Q: The target is a lipoprotein from Scytonemataceae, perhaps only one domain of it. Target sequence: MVSVKKSLCLNYAIALLYLLTSCSVPYQTVRIKDVRKLENINISKASSQGNIHSISIRGTGKLDGTANIGLIVDGKLYKSEKAHNSINFKWDNDWYSNTAVIRYSPIDVKSGELTIDYRFHN
The binder is a nanobody (VHH) of 118 residues. Starting sequence: QVQLQESGGGLVQPGGSLRLSCAASGSLSSIFLIGWYRQVPGKERELVATILGETDPNFADSARGRFTISRGNAKNTVYLQMNNLKPEDTAVYYCWSIGLSPTGTETWGQGTQVTVSS

A model of the two together, with the target as the first chain:
């Protein structure tokens, strides 16, 4: 389940009467369903966003074991992480695609939990 | 698509060694991870080792310290060197890969039998 907080942009002359609102899309959250199993997480920009120039991805959790987490764009591996025991990784990268795939591949995981938070930036 | 063919299985005494080979063909640039699983009859397949790229191996606890995994020149062959083999290592060993496509296609070889018998 992904929790989404909407961000609102106001571009009217009357907007000077309102406090400036952030023109950004909040982080989306995905929890790995079963850390013992391979999972593909397909992510994309919000339809309200224009051209993407970067991506932010955060991984937090705890695993009894090791997993590989790959960041894939247009069928190519862009970045990977070996997730082991206490998980707290951050990816902030130039990114020009509207989509990405996060591939969770457990190697020898007995239990745990892992949450992925992502955000495309225009 | 990727196709995988194993070889090198056989019968060996405890303490012995075997080297398994996996020949990969097809769209090799589409591979994320490649490696080896094994299956004892009546149990689920279990991971033995994987390699990311040419130099980033990972091992299950049961294999760590005794097995090594490597890729050959041109990246089309993956080797599992198994040393100090034990009866518990008896299983069908499968070459396995997972790709980079959005759906994450897994590919399995046909398997090669390893038997460690006193």
């Amino acid at each position: 389940m992904v929790s989404v907080k909407k961000s609102l942009c106001l571009n009217y002359a009357i907007a000077l009467l309102y406090l400036l609102t952030s023109c950004s899309v909040p982080y989306q959250t995905v929890r790995i369903k079963d850390v013992r199993k391979l999972e593909n997480i397909n992510i994309s920009k919000a339809s309200s966003q224009g051209n993407i120039h970067s991506i932010s991805i955060r991984g937090t959790g705890k695993l009894d074991g090791t997993a590989n987490i790959g960041l894939i764009v247009d069928g190519k591996l862009y970045k990977s992480e070996k997730a082991h025991n206490s998980i707290n990784f951050k990816w902030d990268n130039d990114w020009y695609s509207n989509t990405a795939v996060i591939r969770y591949s457990p190697i020898d995981v007995k239990s745990g939990e892992l949450t992925i938070d992502y955000r495309f930036h225009n | 698509q990727v196709q995988l063919q194993e070889s090198g299985g056989g019968l060996v005494q405890p303490g012995g060694s075997l080297r398994l080979s996996c020949a990969a063909s097809g769209s090799l640039s589409s591979i994320f991870l490649i490696g080896w699983y094994r299956q004892v009859p009546g149990k689920e397949r279990e991971l033995v080792a994987t390699i990311l790229g040419e130099t980033d191996p990972n091992f299950a606890d049961s294999a760590r310290g005794r097995f090594t995994i490597s890729r050959g020149n041109a990246k089309n062959t993956v080797y599992l060197q198994m040393n100090n083999l034990k009866p518990e290592d008896t299983a069908v060993y499968y070459c396995w890969s997972i790709g980079l496509s959005p759906t994450g296609t897994e590919t399995w070889g046909q398997g090669t039998q390893v038997t460690v018998s006193s």
Numbering is sequential along each chain. How does this binder sit on the target?

A: Everything here, structures and outcomes alike, is computed; nothing has been measured. In the model, CDR3 does much of the work. L100 lies against the target's I72, G75, K76 and L77, and I98 against L38 and R103. The backbones of G99, S101 and P102 hydrogen-bond to the target's R103, and that of T103 to N40. In CDR1, F32 covers G70, L77 and R103, while L33 meets N68. In CDR2, D56 forms a salt bridge with K82, and N58 hydrogen-bonds to K82 and touches I107. In the framework, L47 also rests on I107. D61 pairs with the target's K110 but sits near the like charge of D108.

Q: Assuming the variant with swaps G99->W, L100->I, P102->W and G104->T were built, would it beat the parent?

A: Probably not; it is predicted to fall far short, and the parent stays. G99 and P102 offer backbone hydrogen bonds to the target's R103, L100 packs against I72, G75, K76 and L77, and G104 only grazes N40 and R103. The model can't place the new residues reliably. Two bulky tryptophans may crowd the loop, but four swaps together leave no single culprit.

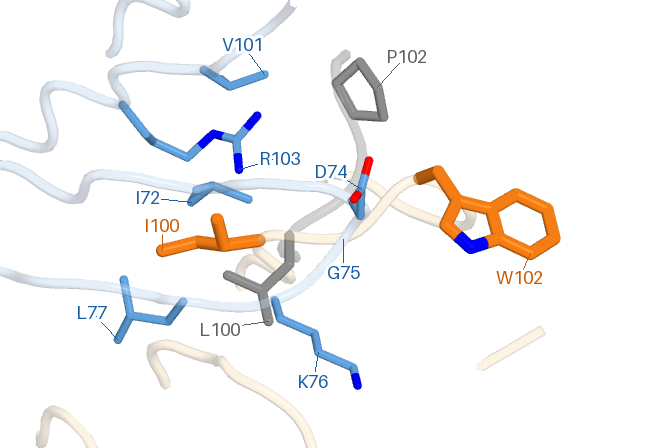
L100->I and P102->W, laid onto the parent's pose, near target residues I72, G75, K76, L77 and R103; old side chains gray, new ones orange, target blue. Throughout, dashed lines are the polar contacts of just the one model drawn; the text goes by what most predictions agree on, which may be fewer bonds.

Q: Does L100->I, on its own, weaken or strengthen binding?

A: It weakens it, by a large predicted margin, so the parent is unchanged. Leucine's contacts with the target's I72, G75, K76 and L77 give way to a pose too uncertain to read. Isoleucine is just as greasy and the same size, but it branches closer to the backbone, so shape probably matters here.

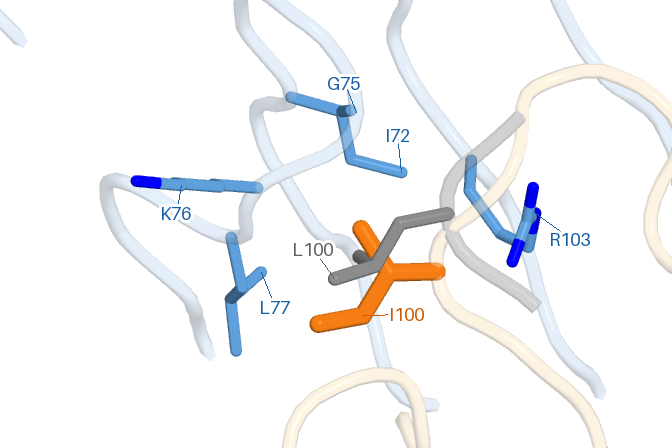
L100->I beside target residues I72, G75, K76, L77 and R103.

Q: Say we engineered L100->V into the binder. Gain, loss, or no real change?

A: Loss, and a large one by prediction; the parent stands. Leucine packs on the same four target residues, whereas the valine variant has no dependable pose. Valine is greasy but shorter, so it probably fills this spot less well.

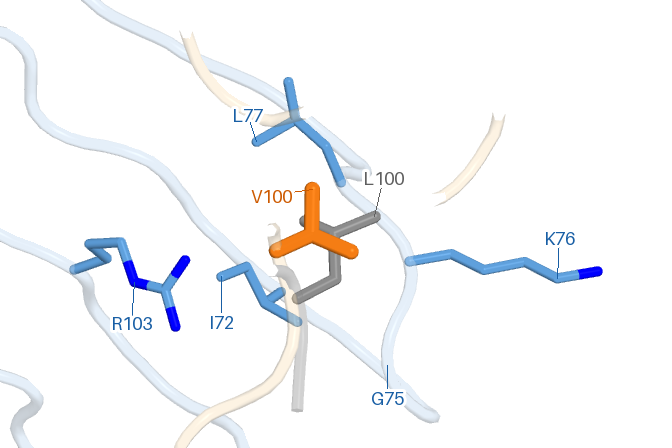
L100->V beside target residues I72, G75, K76, L77 and R103.

Q: Say whether F32->Y raises binding.

A: It does, by a large predicted margin, and this variant becomes the parent. F32 packs on the target's G70, L77 and R103. Y32 keeps L77 and R103, and its side chain hydrogen-bonds to the backbone of G70. That added polar contact is a likely part of the gain. Elsewhere, L33 now reaches I107, Y37's side chain bonds to I107's backbone, and L47 touches D108. N58 loses its bond to K82, and D61 its backbone bond to D108, along with the nearby like charge.

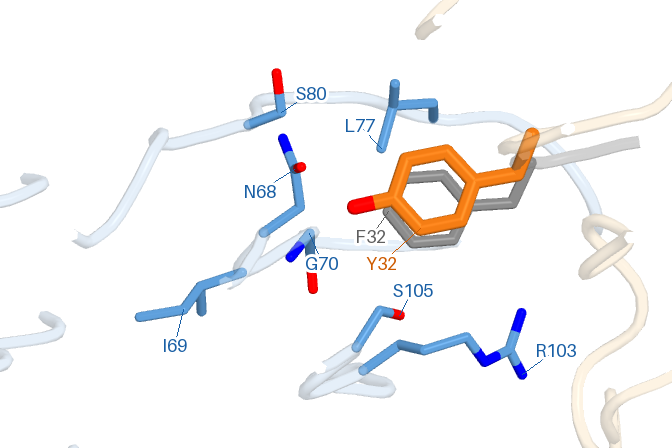
F32->Y beside target residues G70, L77 and R103.

Q: Give a verdict on Y32->F, L33->N, N58->Y and I98->V together: tighter, looser, or the same?

A: Tighter, by prediction, and this becomes the parent. F32 gives up the bond to G70's backbone but spreads over the target's N68, I69, G70, L77, R103 and S105. L33 packed on N68 and I107; N33 hydrogen-bonds to N68 and S105. N58 touched only I107; Y58 hydrogen-bonds to T66 and D108 and packs on both, and on I107. V98 adds R103 to I98's contact with L38, and the unchanged L52 now packs on N68, K82 and I107. Polar N33 seems to suit its polar neighbors, though the swaps can't be credited separately.

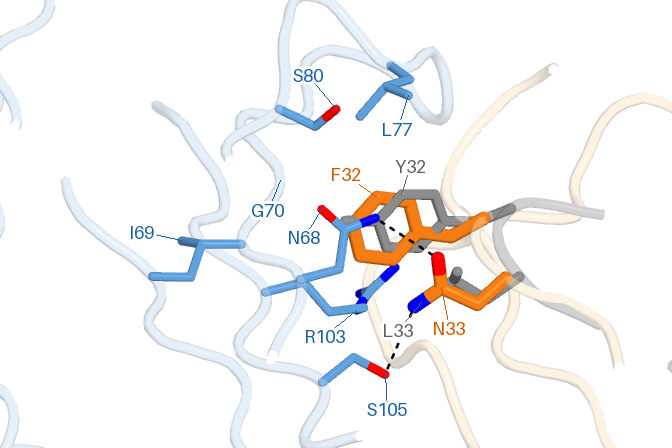
Y32->F and L33->N beside target residues N68, I69, G70, L77, R103 and S105.

Q: Describe the change in predicted affinity from L52->F, G53->S, G99->A and L100->P.

A: Predicted affinity falls sharply, and the parent stays. L52 packs on the target's N68, K82 and I107, L100 on I72 and L77, and G99's backbone bonds to R103; G53 makes only slight contact with N68 and L77. None of the replacements settles into a trustworthy position. Rigid proline may suit the loop poorly, but the blame can't be divided.

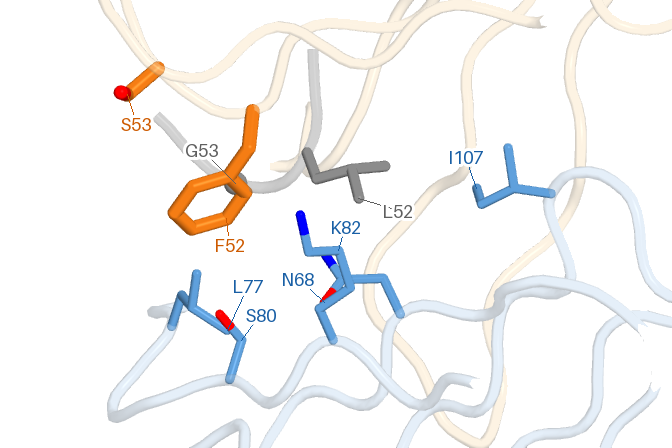
L52->F and G53->S, laid onto the parent's pose, beside target residues N68, L77, K82 and I107.

Q: Assuming a variant with N33->L, T50->G, Y58->Q and G99->Y were built, would it beat the parent?

A: Probably not; it is expected to land far below, so the parent holds. At stake are N33's hydrogen bonds to the target's N68 and S105, T50's contact with I107, Y58's bonds and packing at T66, I107 and D108, and G99's backbone bond to R103. The model gives no clear view of what replaces them. Greasy leucine can't make N33's side-chain hydrogen bonds, which may be one cost among several.

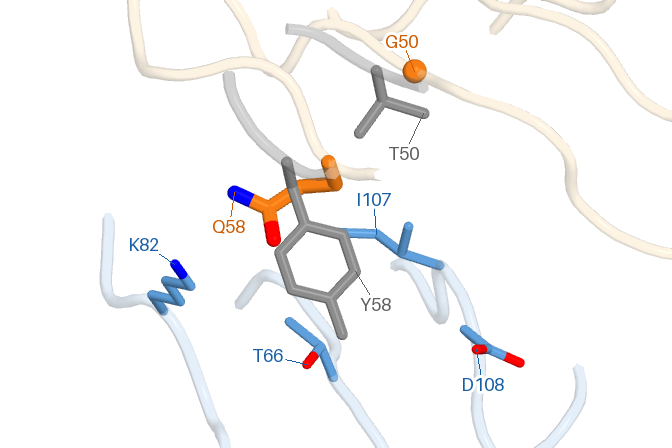
Y58->Q and T50->G beside target residues T66, K82, I107 and D108.

Q: Does Y58->F weaken or strengthen binding?

A: It weakens it, plainly though not drastically, by prediction; the parent stays. Y58 hydrogen-bonds to the target's T66 and D108 and packs on T66, I107 and D108. F58 still packs on T66 and I107, but both hydrogen bonds and the D108 contact go. T103's backbone bond to N40 also disappears. This swap removes only a hydroxyl, so that group probably earns its place.

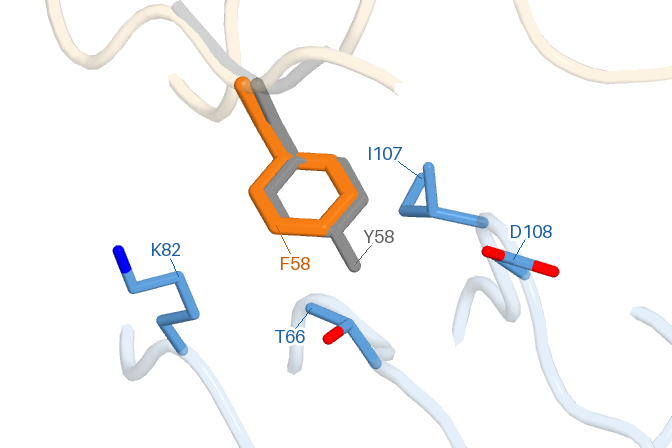
Y58->F beside target residues T66, I107 and D108.

Q: Say we engineered L52->G, Y58->V, W96->E and S101->G into the binder. Gain, loss, or no real change?

A: Loss, predicted to be large, and the parent is kept. L52 covers the target's N68, K82 and I107, Y58 holds T66 and D108 while packing on I107, W96 also meets I107, and S101's backbone bonds to R103. The variant's own contacts can't be modelled with confidence. Glycine and valine offer less surface than leucine and tyrosine, a plausible handicap, but the swaps aren't separable.

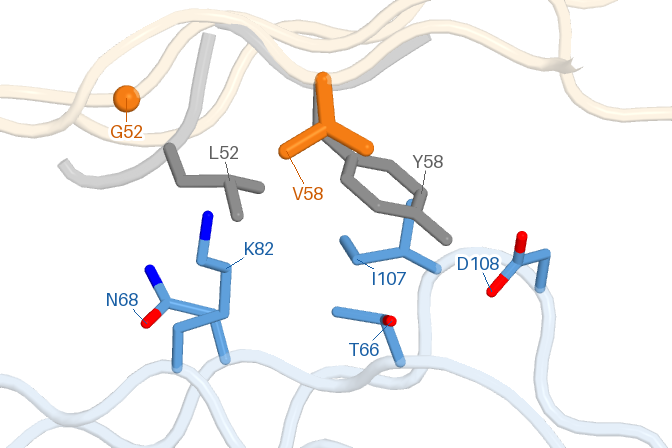
Y58->V and L52->G, laid onto the parent's pose, beside target residues T66, N68, K82, I107 and D108.

Q: Say whether N33->S, Y58->N, L100->E and T105->L together raise binding.

A: They don't; predicted binding drops a long way, and the parent remains. N33 bonds to the target's N68 and S105, Y58 to T66 and D108, and L100 packs on I72 and L77, while T105 merely brushes L38. No replacement has a pose worth interpreting. A charged glutamate is probably a poor match for greasy I72 and L77, though its share of the loss is unknown.

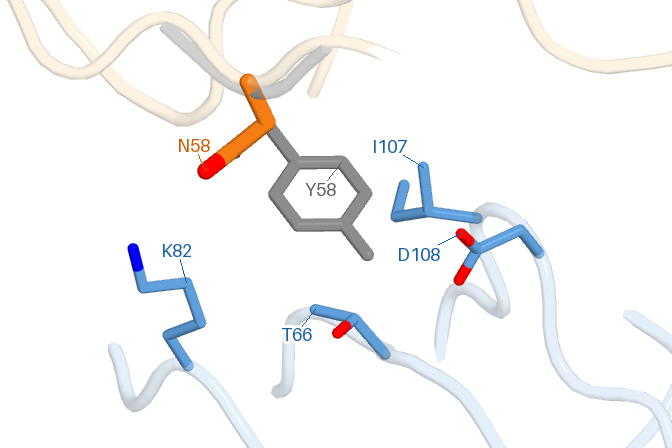
Y58->N, laid onto the parent's pose, beside target residues T66, K82, I107 and D108.

Q: Give a verdict on N33->F, L100->I and G104->Y: tighter, looser, or the same?

A: Looser, by a wide predicted margin; the parent is unchanged. N33 hydrogen-bonds to the target's N68 and S105, L100 packs on I72 and L77, and G104's backbone bonds to N40. What the new side chains do is unclear from the model. L100->I alone was costly in the original design, so it may contribute here, but this parent differs and two other swaps come with it.

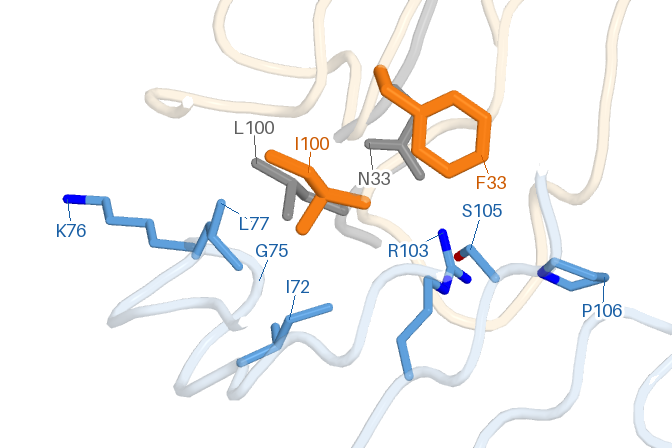
L100->I and N33->F beside target residues I72, L77, R103 and S105.

Q: Describe the change in predicted affinity from P102->I.

A: Predicted affinity holds steady, so the parent isn't replaced. P102's backbone hydrogen-bonds to the target's R103, and I102's backbone does the same. Since the contact doesn't use the side chain, its identity probably matters little here.

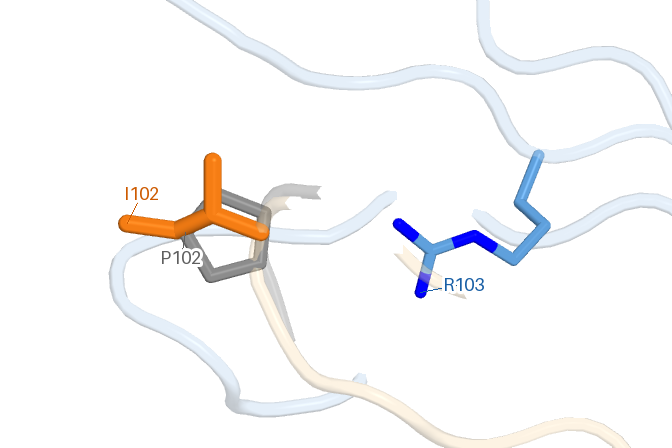
P102->I beside target residue R103.

Q: Assuming a variant with F32->L, W96->Y and S101->E were built, would it beat the parent?

A: Most likely, yes; it is predicted to be better, and it becomes the parent. L32 packs on the target's N68, L77 and R103 and gains a backbone bond to N68, but loses I69, G70 and S105. W96 touched I107; Y96 has no lasting target contact. E101 keeps S101's backbone bond to R103. V98 adds S105 and L100 adds K76, while backbone bonds from P102 to R103 and from T103 and G104 to N40 vanish. These contacts don't clearly explain the gain. Acidic E101 near basic R103 may help, but no side-chain contact is seen and the swaps aren't separated.

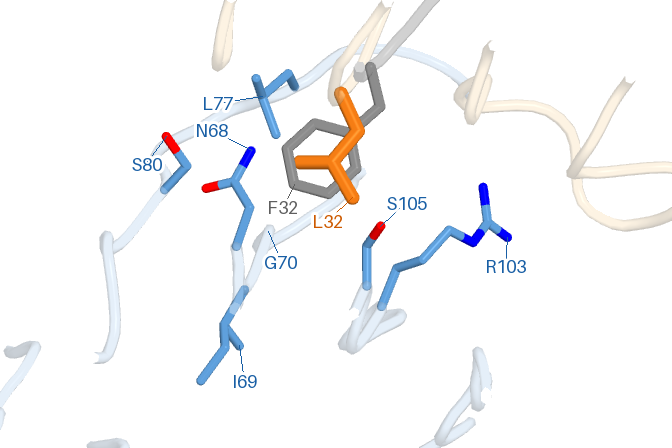
F32->L beside target residues N68, I69, G70, L77, R103 and S105.

Q: Does N33->D weaken or strengthen binding?

A: It weakens it, with a large predicted drop, and the parent stays. N33 hydrogen-bonds to the target's N68 and S105; with D33 the model finds no pose to rely on. Aspartate is nearly the same size but negatively charged, so the charge is the likely problem.

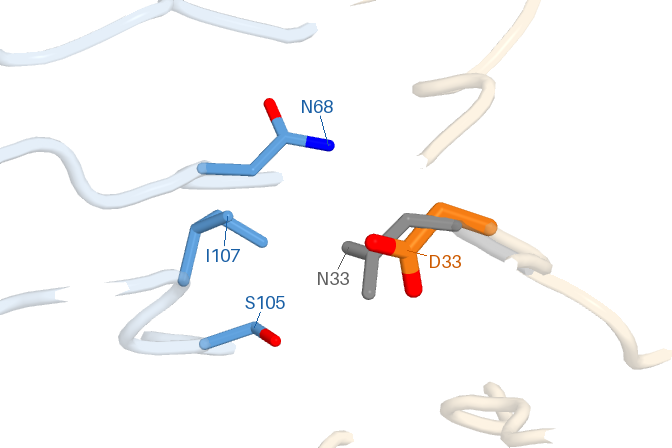
N33->D, laid onto the parent's pose, beside target residues N68, S105 and I107.

Q: Say we engineered L32->F, Y58->N, V98->I and E101->T into the binder. Gain, loss, or no real change?

A: Loss, a large one by prediction, and the parent holds. F32 meets the target's G70, L77, R103 and S105 but gives up N68. N58 swaps Y58's bonds to T66 and D108 for one to K82, and packs only on I107. I98 keeps L38 but drops R103 and S105, while T101 retains the backbone bond to R103. T103 regains its backbone bond to N40, but N33 loses N68, Y37 its bond to I107's backbone, and L47 its D108 contact. Small N58 probably covers less than tyrosine, though it isn't tested alone.

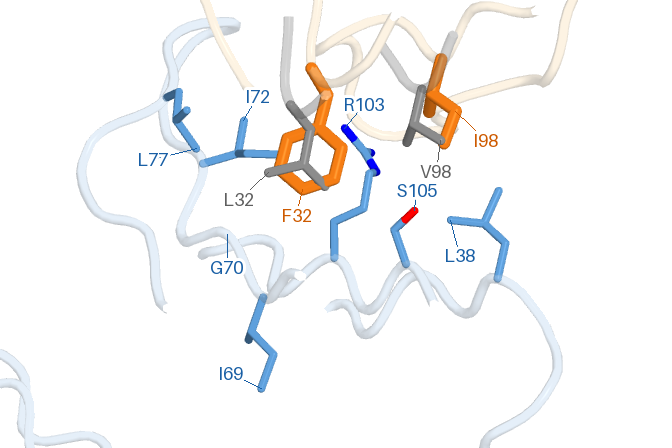
L32->F and V98->I beside target residues L38, G70, L77, R103 and S105.

Q: Say whether L52->F, Y96->W and T105->P together raise binding.

A: They don't; binding is predicted to fall far, and the parent stays. F52 keeps the target's N68 and K82 and adds S80, but loses I107, which W96 now touches. T105 packed on R103; P105 only skims L38. N33 now packs on N68, and P102's backbone bonds to N40 and R103, while L100's backbone bond to R103 and E106's contact with L38 are lost. With contacts both won and lost, the list doesn't account for so large a drop.

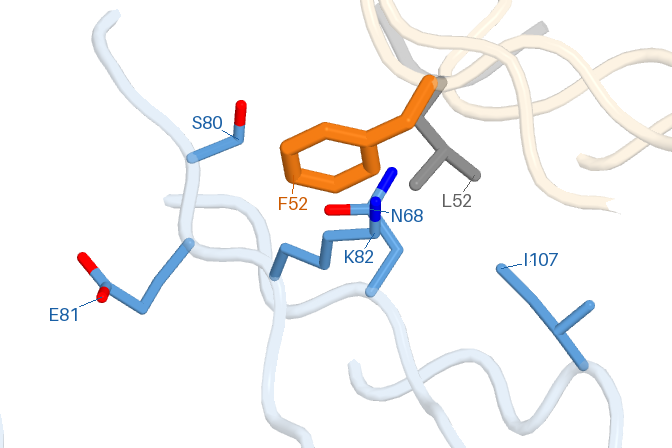
L52->F beside target residues N68, S80, K82 and I107.

Q: Give a verdict on L52->P, G53->V and L100->I: tighter, looser, or the same?

A: Looser, again by a large predicted margin, so the parent is kept. L52 packs on the target's N68, K82 and I107; L100 packs on I72, K76 and L77 and bonds to R103 through its backbone; G53 barely meets N68. The replacements' positions are too uncertain to compare. Proline and valine may stiffen CDR2, but the three effects can't be untangled.

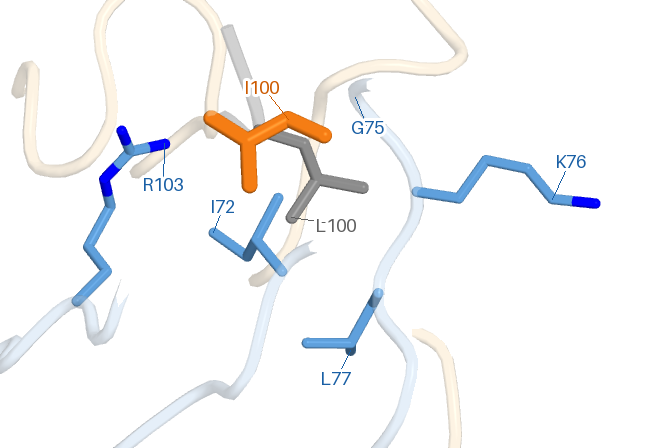
L100->I, laid onto the parent's pose, beside target residues I72, G75, K76, L77 and R103.

Q: Which design ends up best, and how does it differ from the start?

A: The parent carrying L32, N33, Y58, Y96, V98 and E101 is the best, predicted to bind far better than the starting design, with a confidently modelled interface. Final sequence: QVQLQESGGGLVQPGGSLRLSCAASGSLSSILNIGWYRQVPGKERELVATILGETDPYFADSARGRFTISRGNAKNTVYLQMNNLKPEDTAVYYCYSVGLEPTGTETWGQGTQVTVSS

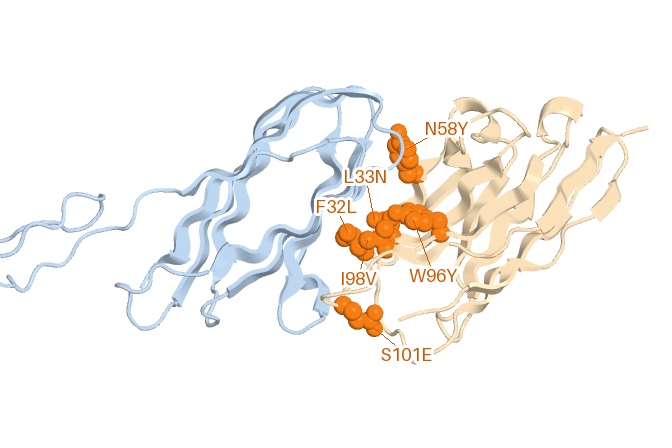
The final complex, target pale blue and binder pale orange, with side chains that differ from the start as orange spheres.

Q: So what does this target want from a binder?

A: The predictions favor leucine at 100, against the target's I72, K76 and L77. Isoleucine and valine each fail there alone, so greasiness isn't enough. Position 33 favors a neutral, polar asparagine facing N68 and S105; aspartate alone is costly, and serine, leucine and phenylalanine appear only in losing groups. Position 58 favors tyrosine, whose ring packs on T66 and I107 and whose hydroxyl appears to matter.

Leucine at 52 looks worth keeping over N68, K82 and I107, though its replacements were never tested alone. Position 32 wants a sizable greasy or aromatic side chain near L77 and R103. Tyrosine beats phenylalanine there in the original design, while leucine's benefit is tied to its companions. Glutamate at 101 carries the same doubt. G99 is best left alone, given its backbone bond to R103, though it too changed only in groups. D56's salt bridge with K82 is untested but sensible to keep. Position 102 is forgiving, at least of isoleucine.

Above all, the predictions advise against reshaping L100 or putting a negative charge at 33.